# Side-chain replacements in a nanobody designed against a HigA family protein

The target was the addiction module antidote protein, HigA family, from Dyella telluris.

Target sequence: MMLLSIHPQLRIDDDVPLRAPATVLQLDHMIPEALTVAQLARRSGIPAWHLHRLLTGQPLYAEEAFRLAAALHTSPLYWLMLQARHDLEKFRRESMPGGLGVHST

Starting nanobody, numbered sequentially: EVQLVESGGGLVQAGDSLRLSCTASGRIDSGDYFAWFRQAPGKEREFVSVIRWSNGITDYADSVRGRFSISADSAKNTVYLQMNSLKPEDTAVYYCAVIRSFLDSGGGSAYMSFHWGQGTQVTVSS

The two are predicted to dock like this:
């Protein structure tokens, strides 16, 4: 039995840039369902002020992942993997252009 | 307050192409999105396509992916929906929307507010 299908947003693809979790939430979920923050807050149980912080880039953790998964019909792992991939890409980008930063004049 | 004017609708035959335009008056912030939705007679309004104003990232409903293309002209405050290989099932009133987002500045809404145009009719005969 197949346990999971690989979601396109979770695949590593050199030709498709990684999207931040906030961008995925807006583009792939809220906009297609015409959901406002207030509506998502009611559906997910995440307070609107907290959703605002997630949408501005605050990292997404397990509690938010479970609540978003229930509200948007995903798995909780989906959101956590998006966050993890975003964090890895950010680290790689910050490490590659100048290495040690302070010494790359 | 943003105001939206859609244009470019009309009657076409199956297999034809048509390009819709949506021009916004007023300020469009970098975090805002433009989207196209459509509503066929007797059906609920459904998502078609979205583009992020600042960076051109797009998404499409599965039913139109590969046939429809959304693009933006920032100089004209206009987005386009190029509709190719049209089918009778694409017959609908097409609505443009601006979605205010509060991502990087004080100019947008924190609540993903939706602002709708009045719609343009697209009819595809077989």
């Amino acid at each position: 039995m197949m346990l999971l299908s690989i979601h396109p947003q979770l695949r590593i693809d050199d030709d498709v840039p990684l999207r931040a979790p906030a961008t995925v939430l807006q583009l792939d979920h809220m906009i297609p369902e015409a959901l406002t923050v207030a509506q998502l807050a009611r559906r997910s149980g995440i307070p609107a002020w907290h959703l605002h912080r997630l949408l501005t880039g605050q990292p997404l953790y397990a509690e938010e992942a479970f609540r978003l998964a229930a509200a948007l019909h995903t798995s909780p792992l989906y959101w956590l993997m998006l966050q993890a991939r975003h964090d890895l890409e950010k680290f790689r980008r910050e490490s590659m252009p100048g290495g040690l930063g302070v010494h790359s004049t | 307050e943003v105001q939206l004017v859609e244009s470019g609708g009309g009657l076409v035959q199956a297999g034809d192409s048509l390009r819709l335009s949506c021009t916004a008056s007023g300020r469009i912030d970098s975090g805002d999105y433009f989207a196209w939705f459509r509503q066929a007679p007797g059906k609920e309004r459904e998502f078609v396509s979205v583009i992020r104003w600042s960076n051109g990232i797009t998404d499409y409903a599965d039913s139109v992916r590969g046939r429809f293309s959304i693009s933006a002209d920032s100089a004209k405050n206009t987005v386009y929906l190029q509709m190719n290989s049209l089918k009778p099932e694409d017959t609908a009133v097409y609505y443009c929307a601006v979605i205010r987002s509060f991502l990087d500045s004080g100019g947008g809404s924190a609540y993903m507010s939706f602002h709708w145009g009045q719609g343009t009719q697209v009819t595809v005969s077989s």

All structures and effects on binding were computational predictions, not measurements.

## Trial 1. Y111->F

In the starting design, the first reference, CDR3 residue Y111 lay against target V37 and shared a main-chain hydrogen bond with it. Y111->F was modeled and appeared to leave binding unaffected, so it was not kept. F111 contacted target V37, H52 and L55 without that bond, suggesting that the hydroxyl was dispensable.

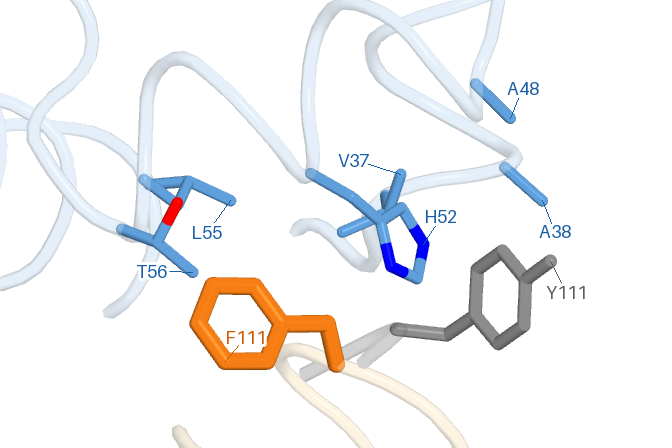
Y111->F is shown near target V37, H52 and L55, with the old side chain gray, the new one orange and target residues blue. These views use one predicted model apiece and draw its polar contacts as dashes; some don't hold up in repeat predictions, and the text doesn't count them.

## Trial 2. I99->V and S109->Y

In CDR3, I99 touched target I31, while S109 had no consistent partner. The double replacement was predicted to be about indistinguishable from the reference and was set aside. V99 still reached I31, and Y109 met target H52. Binder D59, F102 and A110 gained interactions with target R19, T56 and H52, respectively, while binder Y111 lost its packing against V37. The added contacts evidently brought no net benefit.

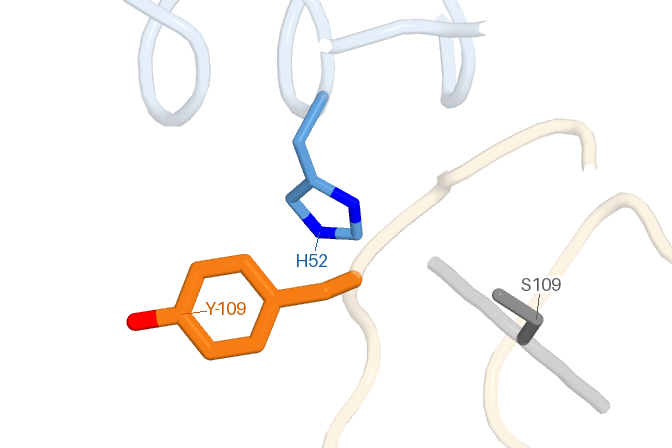
S109->Y is shown beside target H52, with the old binder superimposed on the new pose.

## Trial 3. L103->F

CDR3 residue L103 only grazed target T56. L103->F was neutral for predicted binding, and the reference stood. The ring made a similarly marginal contact with target H52, probably too little for the larger hydrophobic surface to matter.

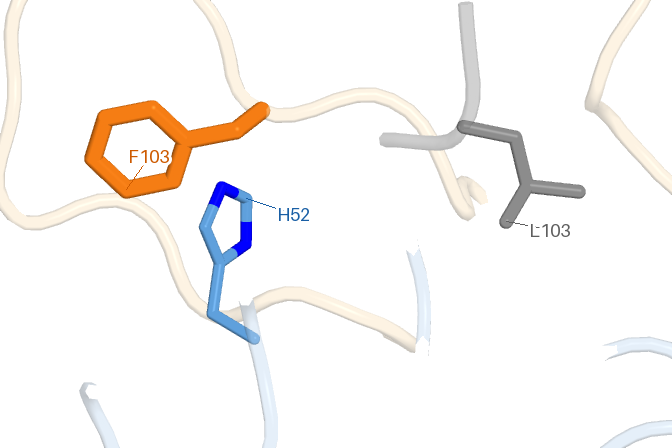
L103->F is shown beside target H52, with the old binder superimposed on the new pose.

## Trial 4. N55->D

CDR2 residue N55 made no persistent contact with the target. Following N55->D, the target was expected to be bound better, and the variant became the reference. D55 also lacked a stable partner, so the contacts did not explain the gain. The added negative charge may have acted on the loop's conformation or through longer-range electrostatics.

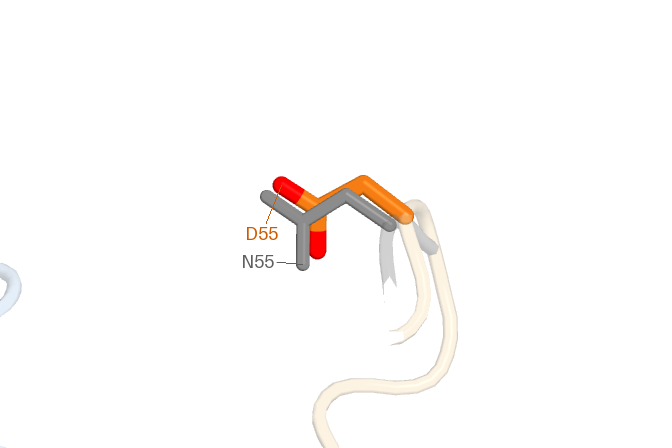
N55->D is shown, with no target residue near enough to be drawn.

## Trial 5. M112->L

CDR3 residue M112 nestled among target Q26, M30, I31, T36 and V37. With M112->L, computed binding came out weaker than for the reference, and methionine was retained. L112 reached only M30, although binder Y111 and F114 picked up target L55 and I31, respectively. Branched leucine probably could not fill the site as the longer, more flexible methionine did.

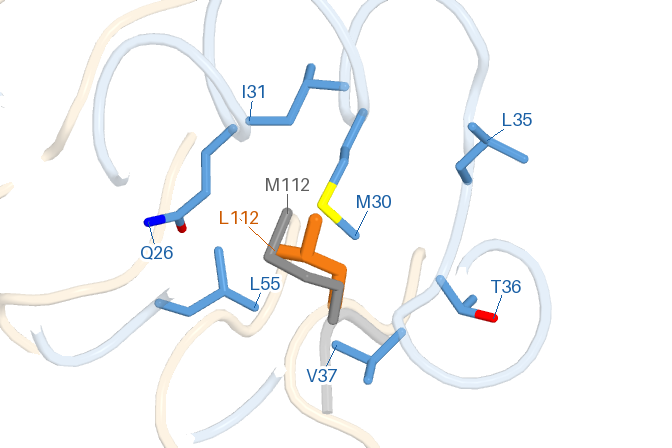
M112->L is shown among target Q26, M30, I31, T36 and V37.

## Trial 6. A35->N

A35, in CDR1, made only glancing contact with target I31. When A35->N was compared with the reference, the predicted advantage lay heavily with the reference, which was kept. The variant could not be placed reliably on the target. A larger, polar amide may have been hard to accommodate beside the hydrophobic I31, but no dependable structure supported this inference.

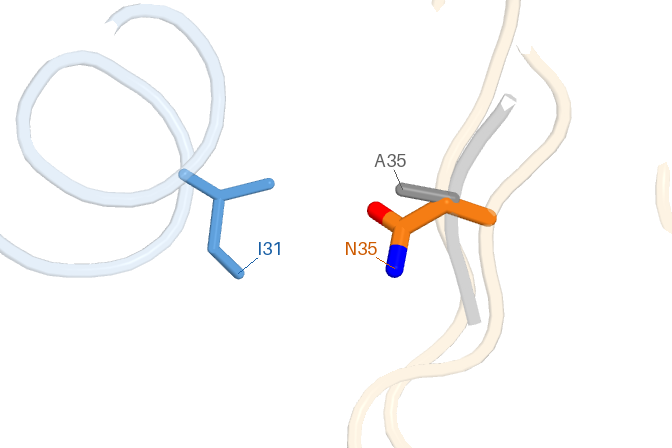
A35->N is shown beside target I31.

## Trial 7. M112->R

Binder M112 occupied the largely nonpolar site formed by target Q26, M30, I31, T36 and V37. When modeled, M112->R appeared to impair binding severely and was discarded. No reliable binding arrangement emerged. Arginine is long and flexible like methionine, but burying its charge here was probably too costly.

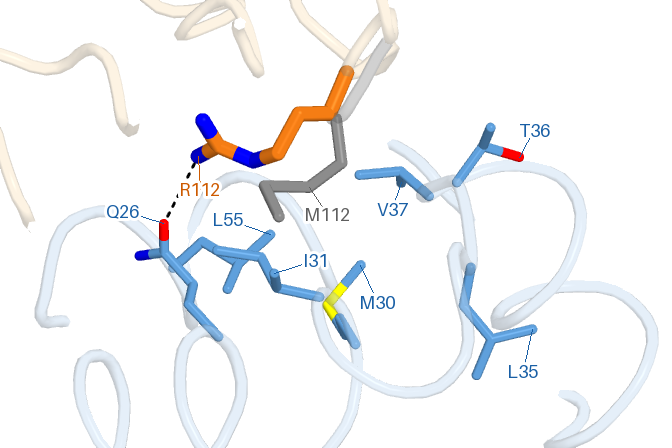
M112->R is shown with target Q26, M30, I31, T36 and V37.

## Trial 8. M112->S

The same methionine, bridging target Q26, M30 and I31 to T36 and V37, was replaced by serine. M112->S was predicted to bind far more loosely than the reference and was dropped. S112 had no lasting target contact, and binder Y111 lost contact with target H52. A new salt bridge from binder D59 to target R19 apparently could not compensate for vacating the methionine site.

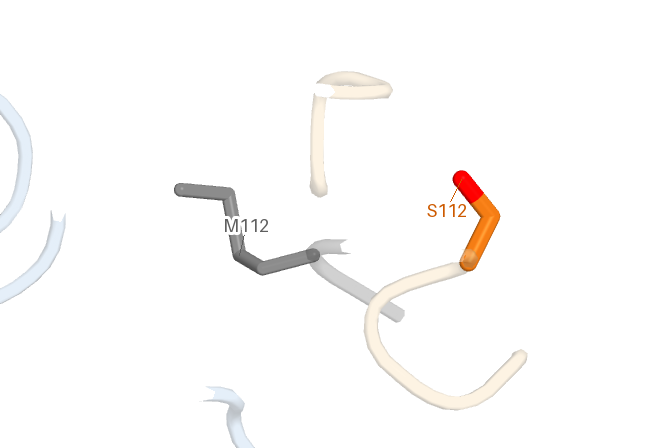
M112->S is shown with the old binder superimposed on the new pose and no target residue within drawing range.

## Trial 9. Y33->F

CDR1 residue Y33 rested against target Q26, L27 and I31 and hydrogen-bonded to Q26. Y33->F was favorable for predicted binding and was carried forward. F33 kept the same neighbors without the hydrogen bond, and binder F114 gained contact with target I31. The bond may not have repaid the cost of removing water from the hydroxyl, making a plain aromatic ring better suited to this helical surface.

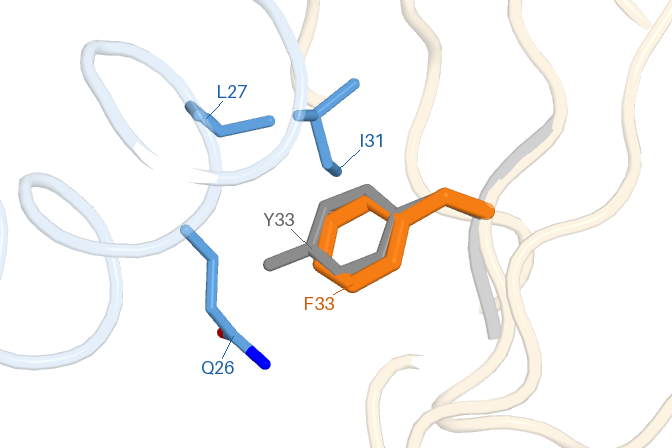
Y33->F is shown against target Q26, L27 and I31.

## Trial 10. Y111->N

In the current reference, CDR3 residue Y111 held target V37 through a hydrogen bond between their backbones. Following Y111->N, the target was predicted to be bound better, and this design became the reference. N111 preserved the bond, binder A110 came against target H52, and binder F114 lost contact with target T36. The main-chain bond did not need an aromatic side chain, and a smaller residue may have let the loop settle more favorably.

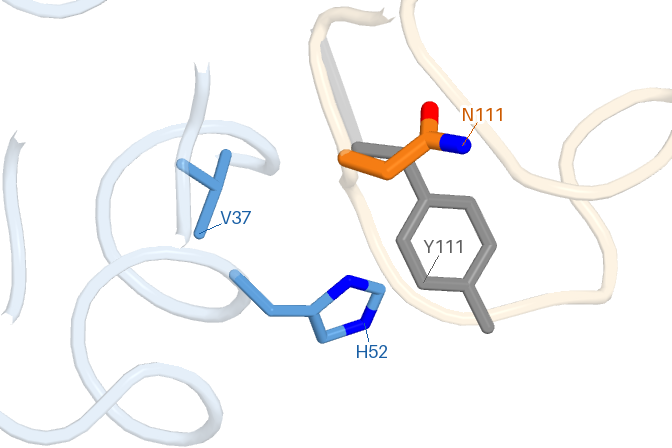
Y111->N is shown near target V37 and H52.

## Trial 11. T58->S

CDR2 residue T58 used its backbone to hydrogen-bond to target R19. With T58->S, computed binding came out about equal to the reference, so threonine stayed. S58 maintained the bond, and binder D59 formed a salt bridge with R19. Threonine's methyl group probably contributed little to an interaction made by the main chain.

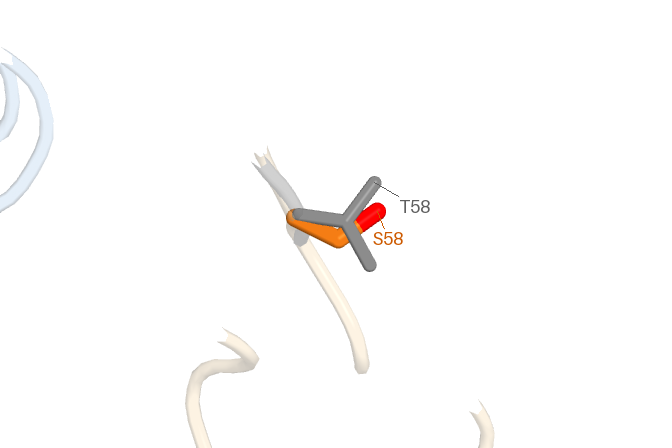
T58->S is shown, with no target residue close enough to appear.

## Trial 12. F102->S and M112->F

In CDR3, F102 leaned on target H52 and T56, and M112 sat among target Q26, M30, I31, T36 and V37. Between the double replacement and the reference, the predicted advantage went to the reference, and neither change was adopted. S102 had no regular partner. F112 kept the methionine's neighbors except V37, and binder F114 regained target T36. Either the loss of the ring at 102 or a poorer fit at 112 could have been responsible.

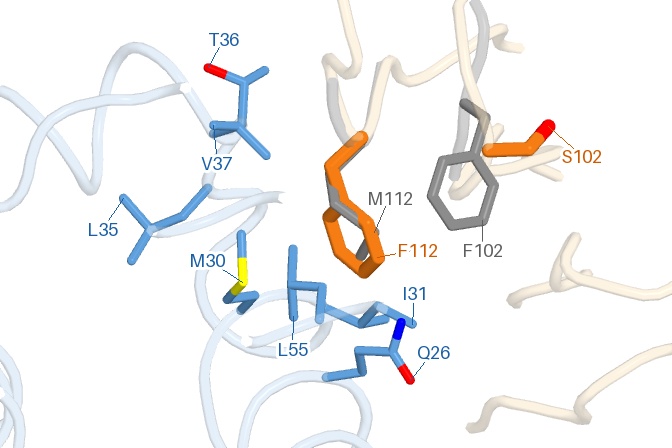
M112->F and F102->S are shown with target residues including Q26, M30, I31, T36 and V37.

## Trial 13. V50->L

CDR2 residue V50 contacted target L27 and I31. In the model, V50->L appeared to impair binding greatly, and it was rejected. L50 touched the same residues, but the hydrogen bonds from binder R52 and T58 to target T23 and R19 disappeared. Binder F102 also lost target T56, while F114 gained target T36. The extra bulk probably shifted a closely fitted surface enough to break the neighboring bonds.

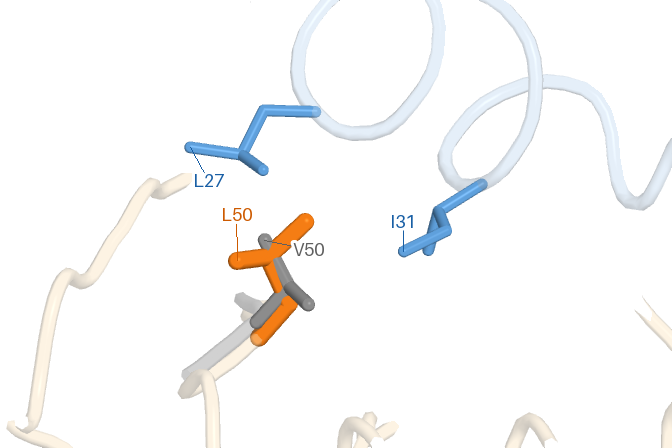
V50->L is shown against target L27 and I31.

## Trial 14. F102->E

Binder F102, which lay against target H52 and T56, was now replaced alone. F102->E was predicted to bind more loosely than the reference and was not retained. E102 found no stable partner. Binder L103 took up target T56, and N111 touched and hydrogen-bonded to target H52 as A110 withdrew from it. These adjustments apparently did not make up for the lost aromatic packing.

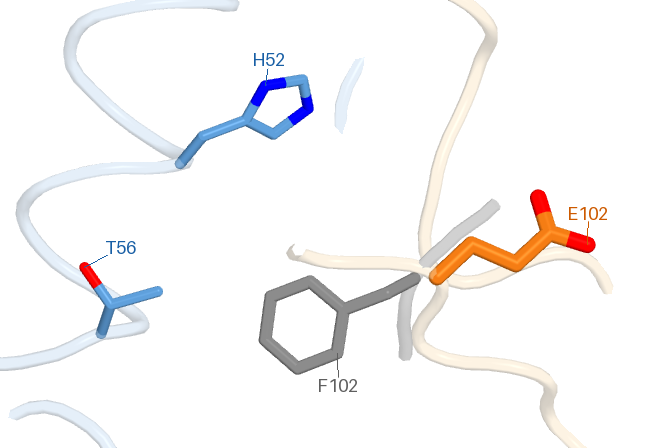
F102->E is shown near target H52 and T56.

## Trial 15. F114->W

CDR3 residue F114 fitted against target I31, A34 and L35. F114->W was strongly unfavorable for predicted binding, leaving the reference unchanged. W114 still contacted I31 and A34 and hydrogen-bonded to the L35 backbone, but binder I99 lost its contact with target I31. The larger indole probably disturbed the surrounding packing by more than its hydrogen bond could offset.

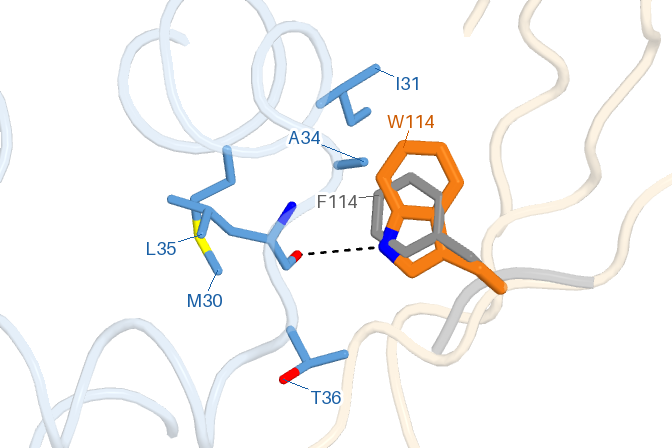
F114->W is shown with target M30, I31, A34, L35 and T36.

## Trial 16. D59->N and N111->E

CDR2 residue D59 sat close to the like-charged target D28, and CDR3 residue N111 shared a backbone hydrogen bond with target V37. Following both replacements, the target was expected to be bound better, and the pair entered the reference.

N59 hydrogen-bonded to target D28 and the backbone of L27. E111 kept the main-chain bond, lay against target V37 and H52, and hydrogen-bonded to H52. Binder L103 gained target L55 and T56, whereas binder F102 lost T56 and A110 lost its interactions with H52. Relief of charge repulsion and closer engagement of the histidine were both plausible causes, but neither replacement was tested alone.

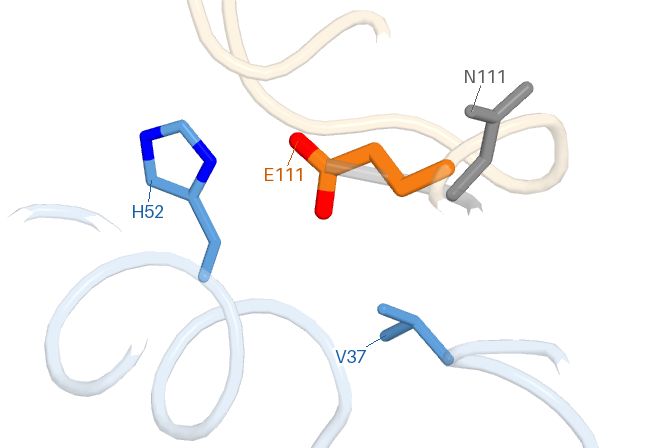
N111->E is shown beside target V37 and H52.

## Trial 17. R52->S

CDR2 residue R52 formed a hydrogen bond with target T23. With R52->S, computed binding came out weaker than for the reference, so arginine was kept. S52 made no sustained contact, and binder L103 and F114 lost target L55 and L35, respectively. Serine was probably too short to reach T23, and losing that anchor may have loosened other parts of the interface.

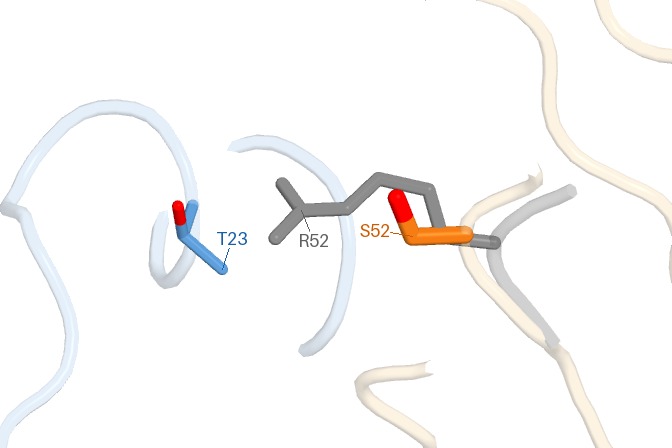
R52->S is shown near target T23.

## Final design and target preferences

The best design was that of trial 16, which differed from the start by Y33->F, N55->D, D59->N and Y111->E, the last by way of asparagine. Its predicted binding was far better than that of the starting nanobody, and its interface was modeled with confidence.

Final nanobody sequence: EVQLVESGGGLVQAGDSLRLSCTASGRIDSGDFFAWFRQAPGKEREFVSVIRWSDGITNYADSVRGRFSISADSAKNTVYLQMNSLKPEDTAVYYCAVIRSFLDSGGGSAEMSFHWGQGTQVTVSS

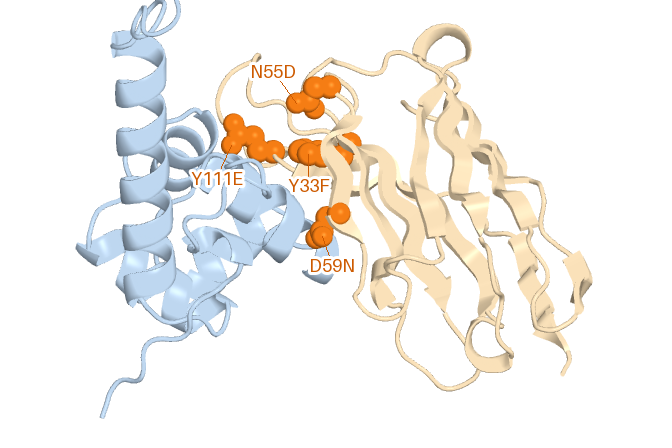
The final complex is shown with the target pale blue, the binder pale orange and side chains that differ from the start as orange spheres.

The predictions favored a closely fitted hydrophobic surface around target L27, M30 and I31, supplied by binder F33, V50, I99, M112 and F114, with framework F37 and F47 meeting target A34 and P32. Methionine was preferred at binder position 112, where branched, charged and small polar replacements all fared worse. Phenylalanine was preferred to tyrosine at 33, and valine was tolerated at 99 in a paired replacement. Added bulk near target I31 was strongly disfavored, as seen with A35->N, V50->L and F114->W.

Around this core, the predictions favored a long hydrogen-bond donor at binder position 52 and, where tested, phenylalanine over glutamate at 102. Positions 58 and 111 bonded through their backbones and tolerated side-chain changes, with asparagine preferred to tyrosine at 111. The best combination placed neutral N59 beside the acidic target D28 and E111 beside target H52, and included D55, whose benefit had no explanation in direct contacts. Overall, the models favored refining these polar edges while avoiding any crowding, emptying or charging of the hydrophobic core.